Engineer: The target is a DUF3263 domain-containing protein from Rhodococcus: MIDITTAIVHFAQKWRHWGGGSDADIFVEFGLTPVQYFRRLEQILVNKHCLHSLGITPTVSAQLQLICQARLACHSTENALAHDDTRLSTR

The starting nanobody is: QVQLQESGGGLVQAGGSLRLSCTASGRINNNYTIGWFRQAPGKDREFVAAISLLLGSTDNAGSVKGRFTISRDNAKNTVYLQMNSLKPEDTAVYYCAAVRIGGGLPIEDYAYWGQGTQVTVSS

Where do they meet?

Analyst: The site combines a target loop, including H17, W18 and G19, with helical residues such as D23, Q63, L66, I67, A70, R71, C74 and E78. The nanobody reaches it with all three CDRs, and its residues are numbered sequentially, not by an antibody scheme. Every structure here, and every gain, loss or lack of change, is a computed estimate rather than a measurement.

Engineer: What does A50→Y do? That CDR2 alanine lies against the target's W18.

Analyst: The mutation is predicted to be severely damaging, so the starting design stays. No reliable binding pose emerges. Several nanobody side chains surround W18, and a tyrosine probably takes up space that the tryptophan needs.

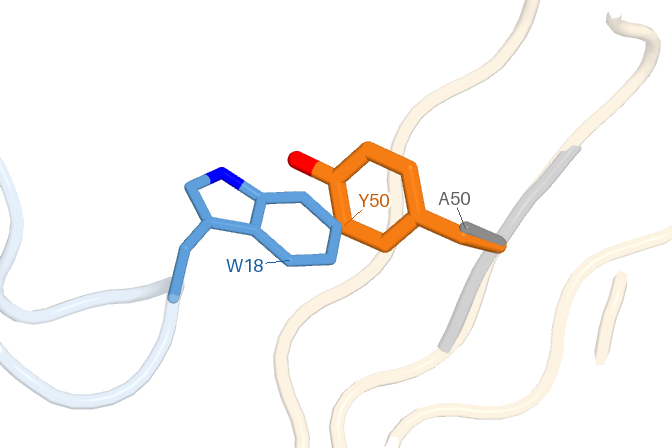
A50→Y overlaid on the earlier pose near W18, with the old side chain gray, the new one orange and target residues blue. Throughout, dashed lines are the polar contacts of just the one model drawn; the text goes by what most predictions agree on, which may be fewer bonds.

Engineer: T33, in CDR1, also touches the target's W18. How does T33→I fare?

Analyst: The modelled interaction gets stronger, and this becomes the working design. Isoleucine keeps the same partner. It is branched like threonine but wholly nonpolar, which likely suits the tryptophan's ring better.

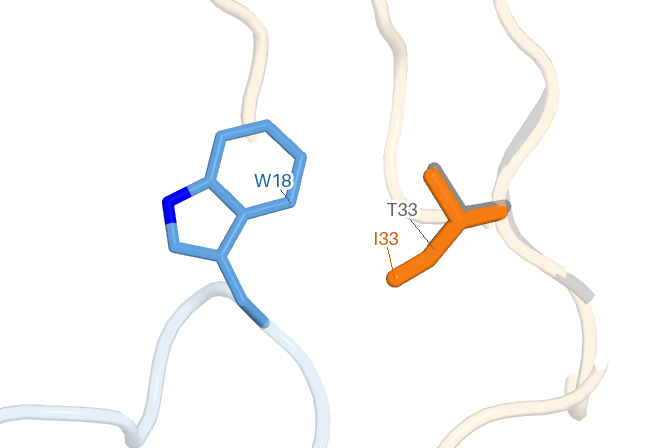
T33→I beside the target's W18.

Engineer: And L105→F, at the CDR3 leucine that meets the target's W18?

Analyst: It underperforms in silico, so leucine stays. Phenylalanine still contacts W18, and the contacts alone don't explain the loss. A flat, rigid ring may fit this space less well.

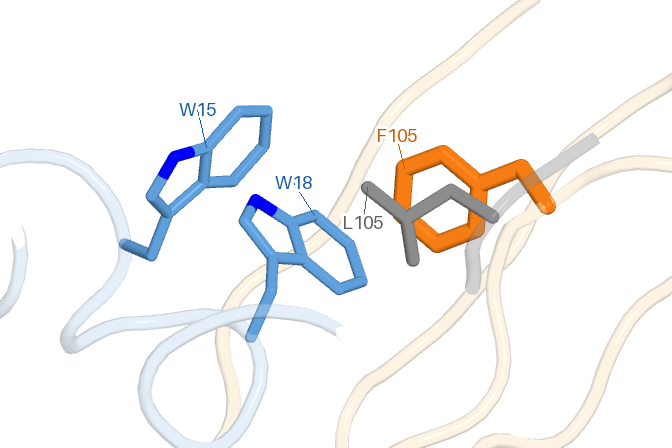
L105→F with the target's W15 and W18.

Engineer: I101 in CDR3 rests on the target's G19 and R71. What about I101→V?

Analyst: That is a predicted loss, and it is dropped. Valine reaches the same residues, but with one carbon fewer it probably fills the gap less completely.

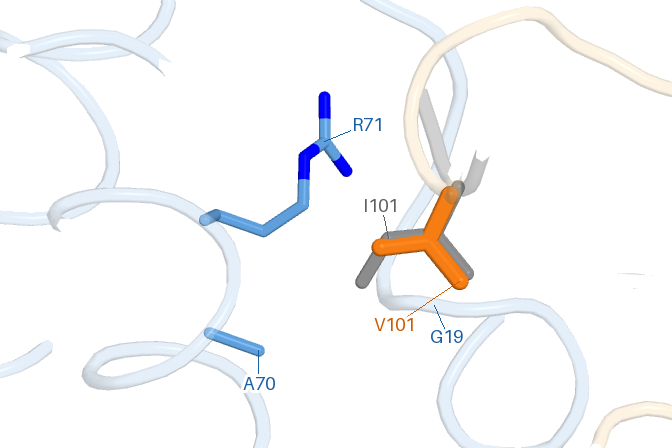
I101→V with the target's G19, A70 and R71.

Engineer: What happens with N31→S + G103→R? N31 in CDR1 only grazes the target's A70, and G103 in CDR3 only grazes its S22.

Analyst: The pair is predicted to be advantageous, and both join the working design. S31 still brushes A70, R103 lightly touches the target's S22 and D23, and the nanobody's L105 picks up the target's W15. A positive charge near the acidic D23 could help, but neither mutation can be credited alone.

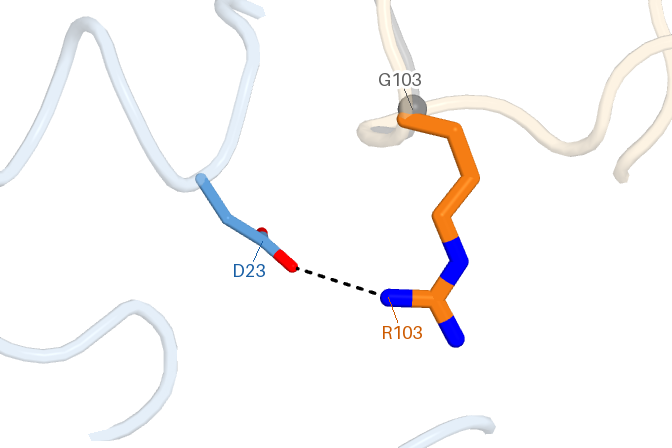
G103→R near the target's D23.

Engineer: Next door, G102 makes a backbone-to-backbone hydrogen bond with the target's D23. What does G102→Y give?

Analyst: A large predicted loss, so glycine is kept. The nanobody adopts a different pose, where tyrosine has no lasting target contact. Glycine's small size and flexibility probably let the two backbones approach closely.

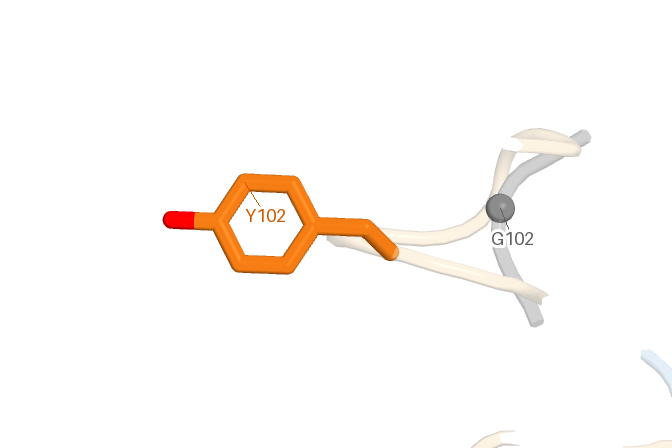
G102→Y, with the old binder overlaid on the new pose and no target residue near enough to draw.

Engineer: D59 is a charged CDR2 residue against the target's W18. How does D59→M compare?

Analyst: It is expected to reduce affinity sharply and is set aside. The variant has no dependable pose. Methionine may be too long, or aspartate's polarity may matter; being next to a tryptophan doesn't guarantee that a greasier residue will fit.

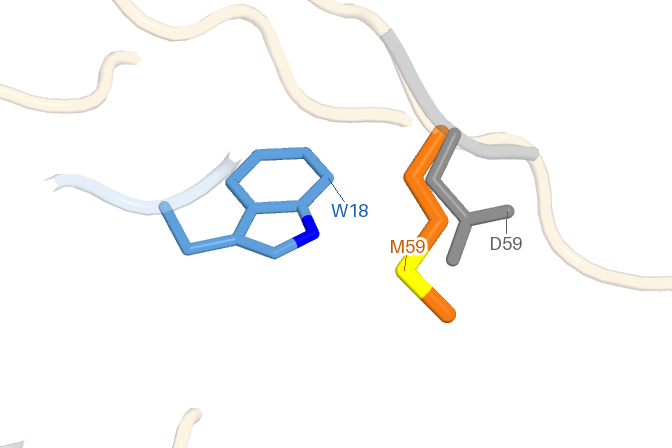
D59→M overlaid on the earlier pose beside the target's W18.

Engineer: And L55→H, where the CDR2 leucine leans on the target's Q63?

Analyst: The modelled interaction gets much weaker, and L55 stays. No convincing pose is found. Histidine's polar ring may be a poor substitute for an aliphatic side chain against this helix.

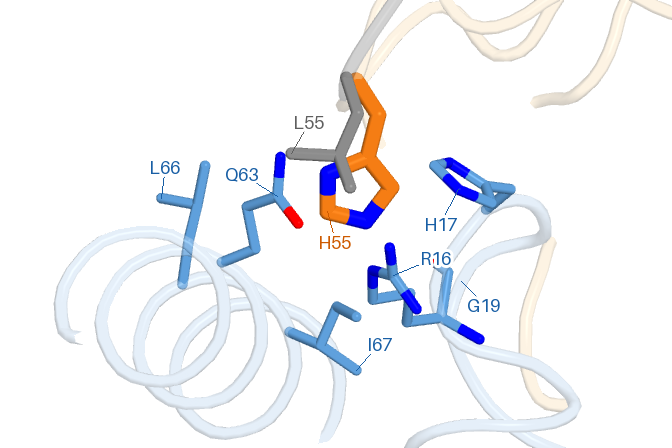
L55→H overlaid on the earlier pose, with target residues including H17, Q63, L66 and I67.

Engineer: What about I33→T + S52→D? Both I33 and CDR2's S52 contact the target's W18.

Analyst: Together they underperform badly in silico, and neither is kept. The complex has no well-defined pose. Threonine at 33 was already less favorable, but it supported a pose in the starting design, so I suspect the added charge beside W18 too. This variant doesn't separate them.

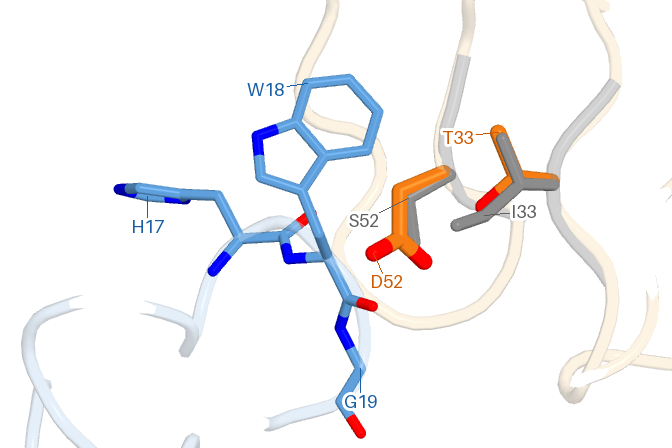
I33→T + S52→D overlaid on the earlier pose near the target's H17, W18 and G19.

Engineer: L105 now touches both W15 and W18 on the target. What comes of L105→V?

Analyst: The predicted loss is large, and the working design is unchanged. The pose shifts, and valine makes no consistent target contact. It is probably too short, and with phenylalanine also unfavorable, leucine's particular reach and shape seem to matter.

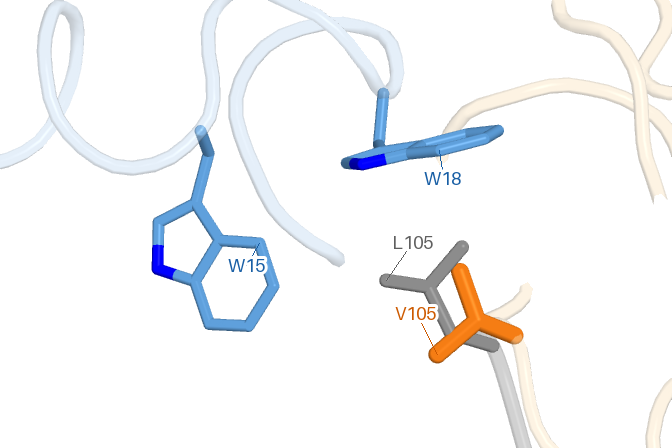
L105→V with the target's W15 and W18.

Engineer: How does I101→R do, replacing the isoleucine on the target's G19 and R71?

Analyst: It is predicted to be highly damaging, so I101 remains. The nanobody docks differently, and the arginine finds no stable partner. A long, positive side chain probably fits poorly in a close-packed spot beside the target's own R71.

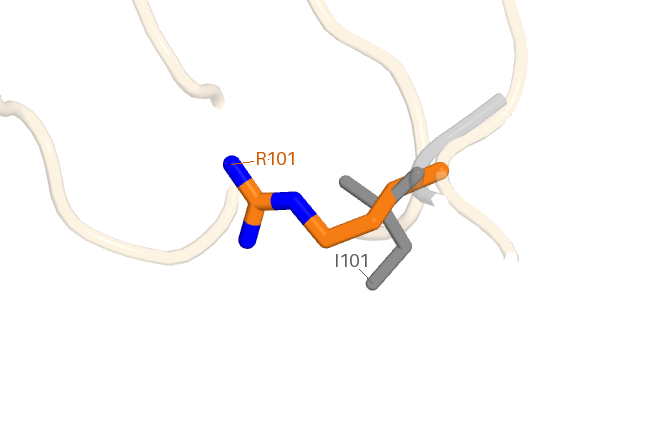
I101→R, with the old binder overlaid on the new pose and no target residue near enough to draw.

Engineer: S57 in CDR2 touches the target's H17 and hydrogen-bonds to it. What does S57→Y change?

Analyst: It is predicted to be tolerated, with no clear gain, so the working design keeps serine. Tyrosine still lies against H17, but its hydrogen bond goes to the target's Q63. One polar contact may simply compensate for the other.

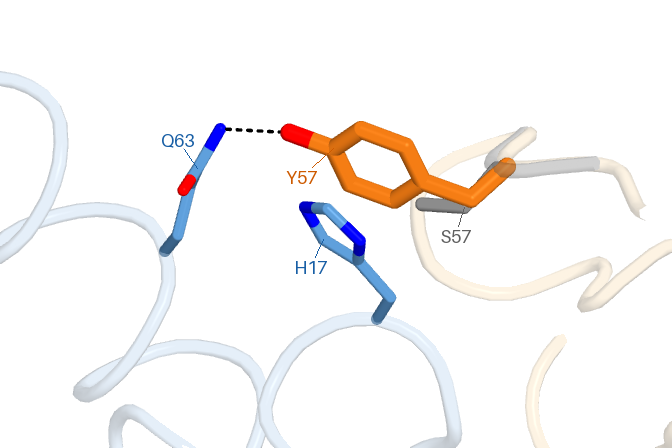
S57→Y with the target's H17 and Q63.

Engineer: And L54→I? That CDR2 leucine currently sits on the target's I67 and A70.

Analyst: The modelled interaction is about as strong as before, and L54 is retained. Isoleucine contacts the target's L66 instead. This hydrophobic stretch of helix seems to accommodate either shape.

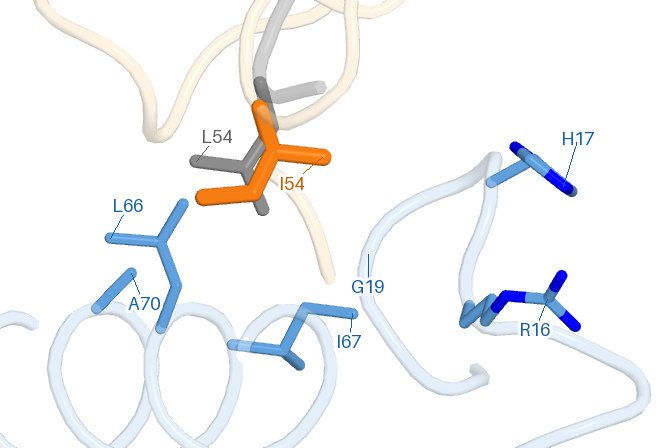
L54→I with target residues including L66, I67 and A70.

Engineer: Back at the serine bonded to the target's H17, what about S57→L?

Analyst: Affinity is expected to fall steeply, and the mutation is discarded. No trustworthy pose results. Size alone is an unlikely cause, since tyrosine fits. Serine and tyrosine both offer a hydroxyl for hydrogen bonding, which leucine lacks.

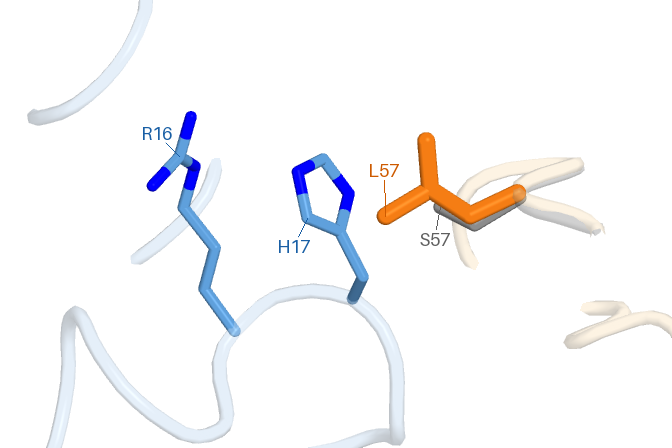
S57→L overlaid on the earlier pose near the target's R16 and H17.

Engineer: What does S52→L + R103→S do? S52 contacts the target's W18, while R103 skims its S22 and D23.

Analyst: This variant falls far behind in silico, so both old residues stay. It doesn't settle into a credible pose. Leucine could crowd W18, and serine removes a positive charge near D23; either or both could be responsible.

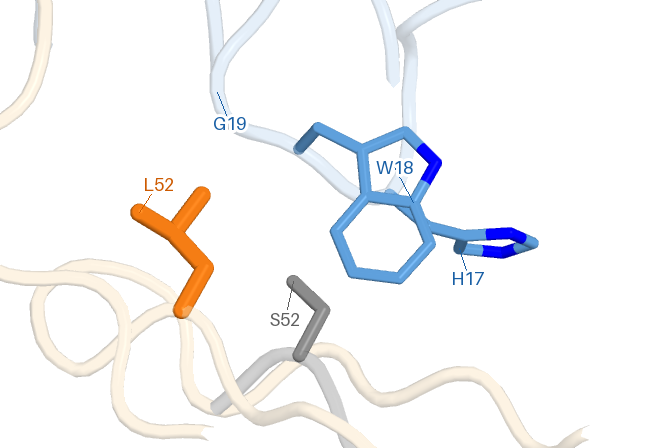
S52→L near the target's H17, W18 and G19.

Engineer: And S52→N alone, at that same contact with the target's W18?

Analyst: The modelled interaction weakens greatly, and serine is kept. Again there is no reliable pose, this time from a single mutation. Aspartate, leucine and asparagine differ in chemistry but are all larger than serine, so limited room is the simplest inference.

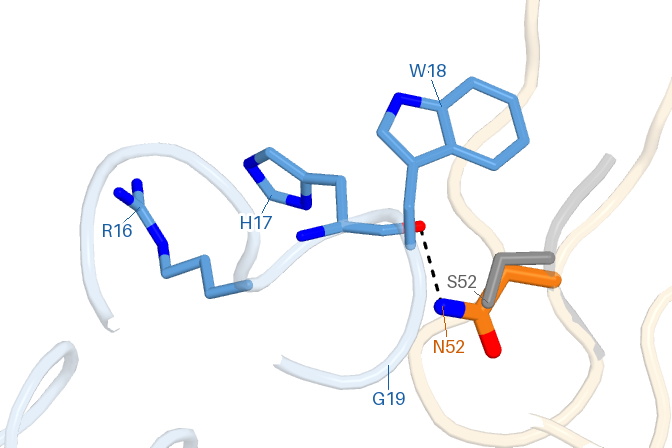
S52→N with the target's R16, H17, W18 and G19.

Engineer: P106 in CDR3 has no persistent contact with the target. How does P106→L turn out?

Analyst: It outperforms the working design in silico and takes its place. Leucine makes no lasting target contact either, but the nanobody's S57 gains a hydrogen bond to the backbone of the target's H17. The effect looks indirect: removing proline may let CDR3 settle differently, though the contacts don't establish that.

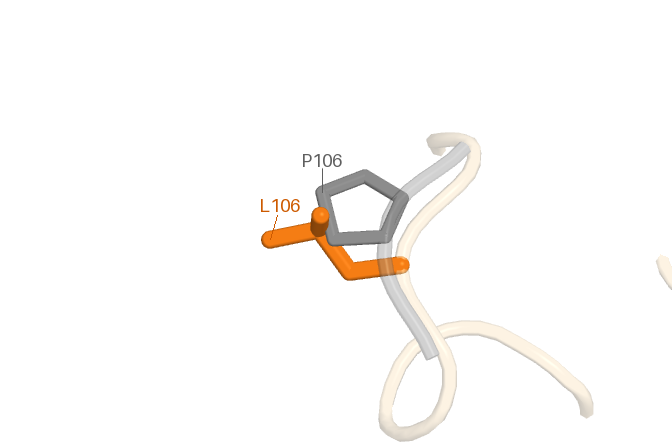
P106→L, with no target residue near enough to draw.

Engineer: What about L55→Y, at the leucine against the target's Q63?

Analyst: It is expected to reduce affinity substantially, so leucine stays. Yet tyrosine touches the target's Q63, L66 and I67 and hydrogen-bonds to the Q63 backbone. Those added contacts don't explain the loss. Since histidine is also unfavorable, a ring here may disturb the surrounding fit.

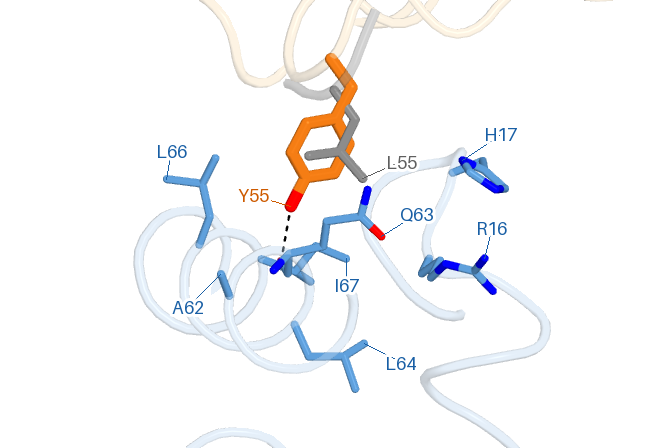
L55→Y with target residues including Q63, L66 and I67.

Engineer: Which design comes out best overall?

Analyst: The one carrying N31→S + T33→I + G103→R + P106→L: QVQLQESGGGLVQAGGSLRLSCTASGRINNSYIIGWFRQAPGKDREFVAAISLLLGSTDNAGSVKGRFTISRDNAKNTVYLQMNSLKPEDTAVYYCAAVRIGRGLLIEDYAYWGQGTQVTVSS

It far outperforms the starting design in silico, and its interface is predicted with confidence. In this model, R103 forms salt bridges with the target's D23 and E78. The nanobody's R100, which originally paired with E78, keeps its contact with the target's C74.

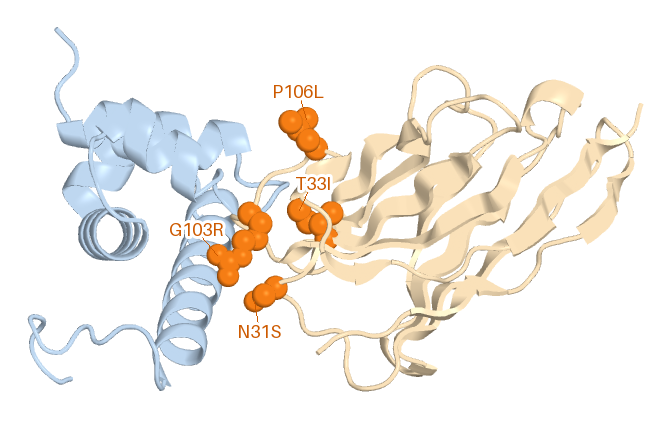
The whole final complex, with the target pale blue, the binder pale orange and side chains that differ from the start as orange spheres.

Engineer: So what does this target want from a binder?

Analyst: The predictions favor a closely fitted pocket around its W18: isoleucine at nanobody position 33, small residues at 50 and 52, aspartate at 59, and leucine at 105, which also reaches the target's W15. Along the target's helix from Q63 to R71, they favor aliphatic side chains, with leucine or isoleucine at 54, leucine at 55 and isoleucine at 101.

For polar contacts, they favor a hydroxyl-bearing residue at 57 beside the target's H17 and glycine at 102 for the backbone bond to its D23. Arginine at 103 suits the target's acidic D23 and E78, although its benefit is never isolated from serine at 31. Just outside the interface, leucine is preferred to proline at 106.

The changes to avoid, on these predictions, are extra bulk at 50, 52 or 102, methionine at 59, leucine at 57, rings at 55 or 105, shorter side chains at 101 or 105, and a positive charge at 101 beside the target's R71.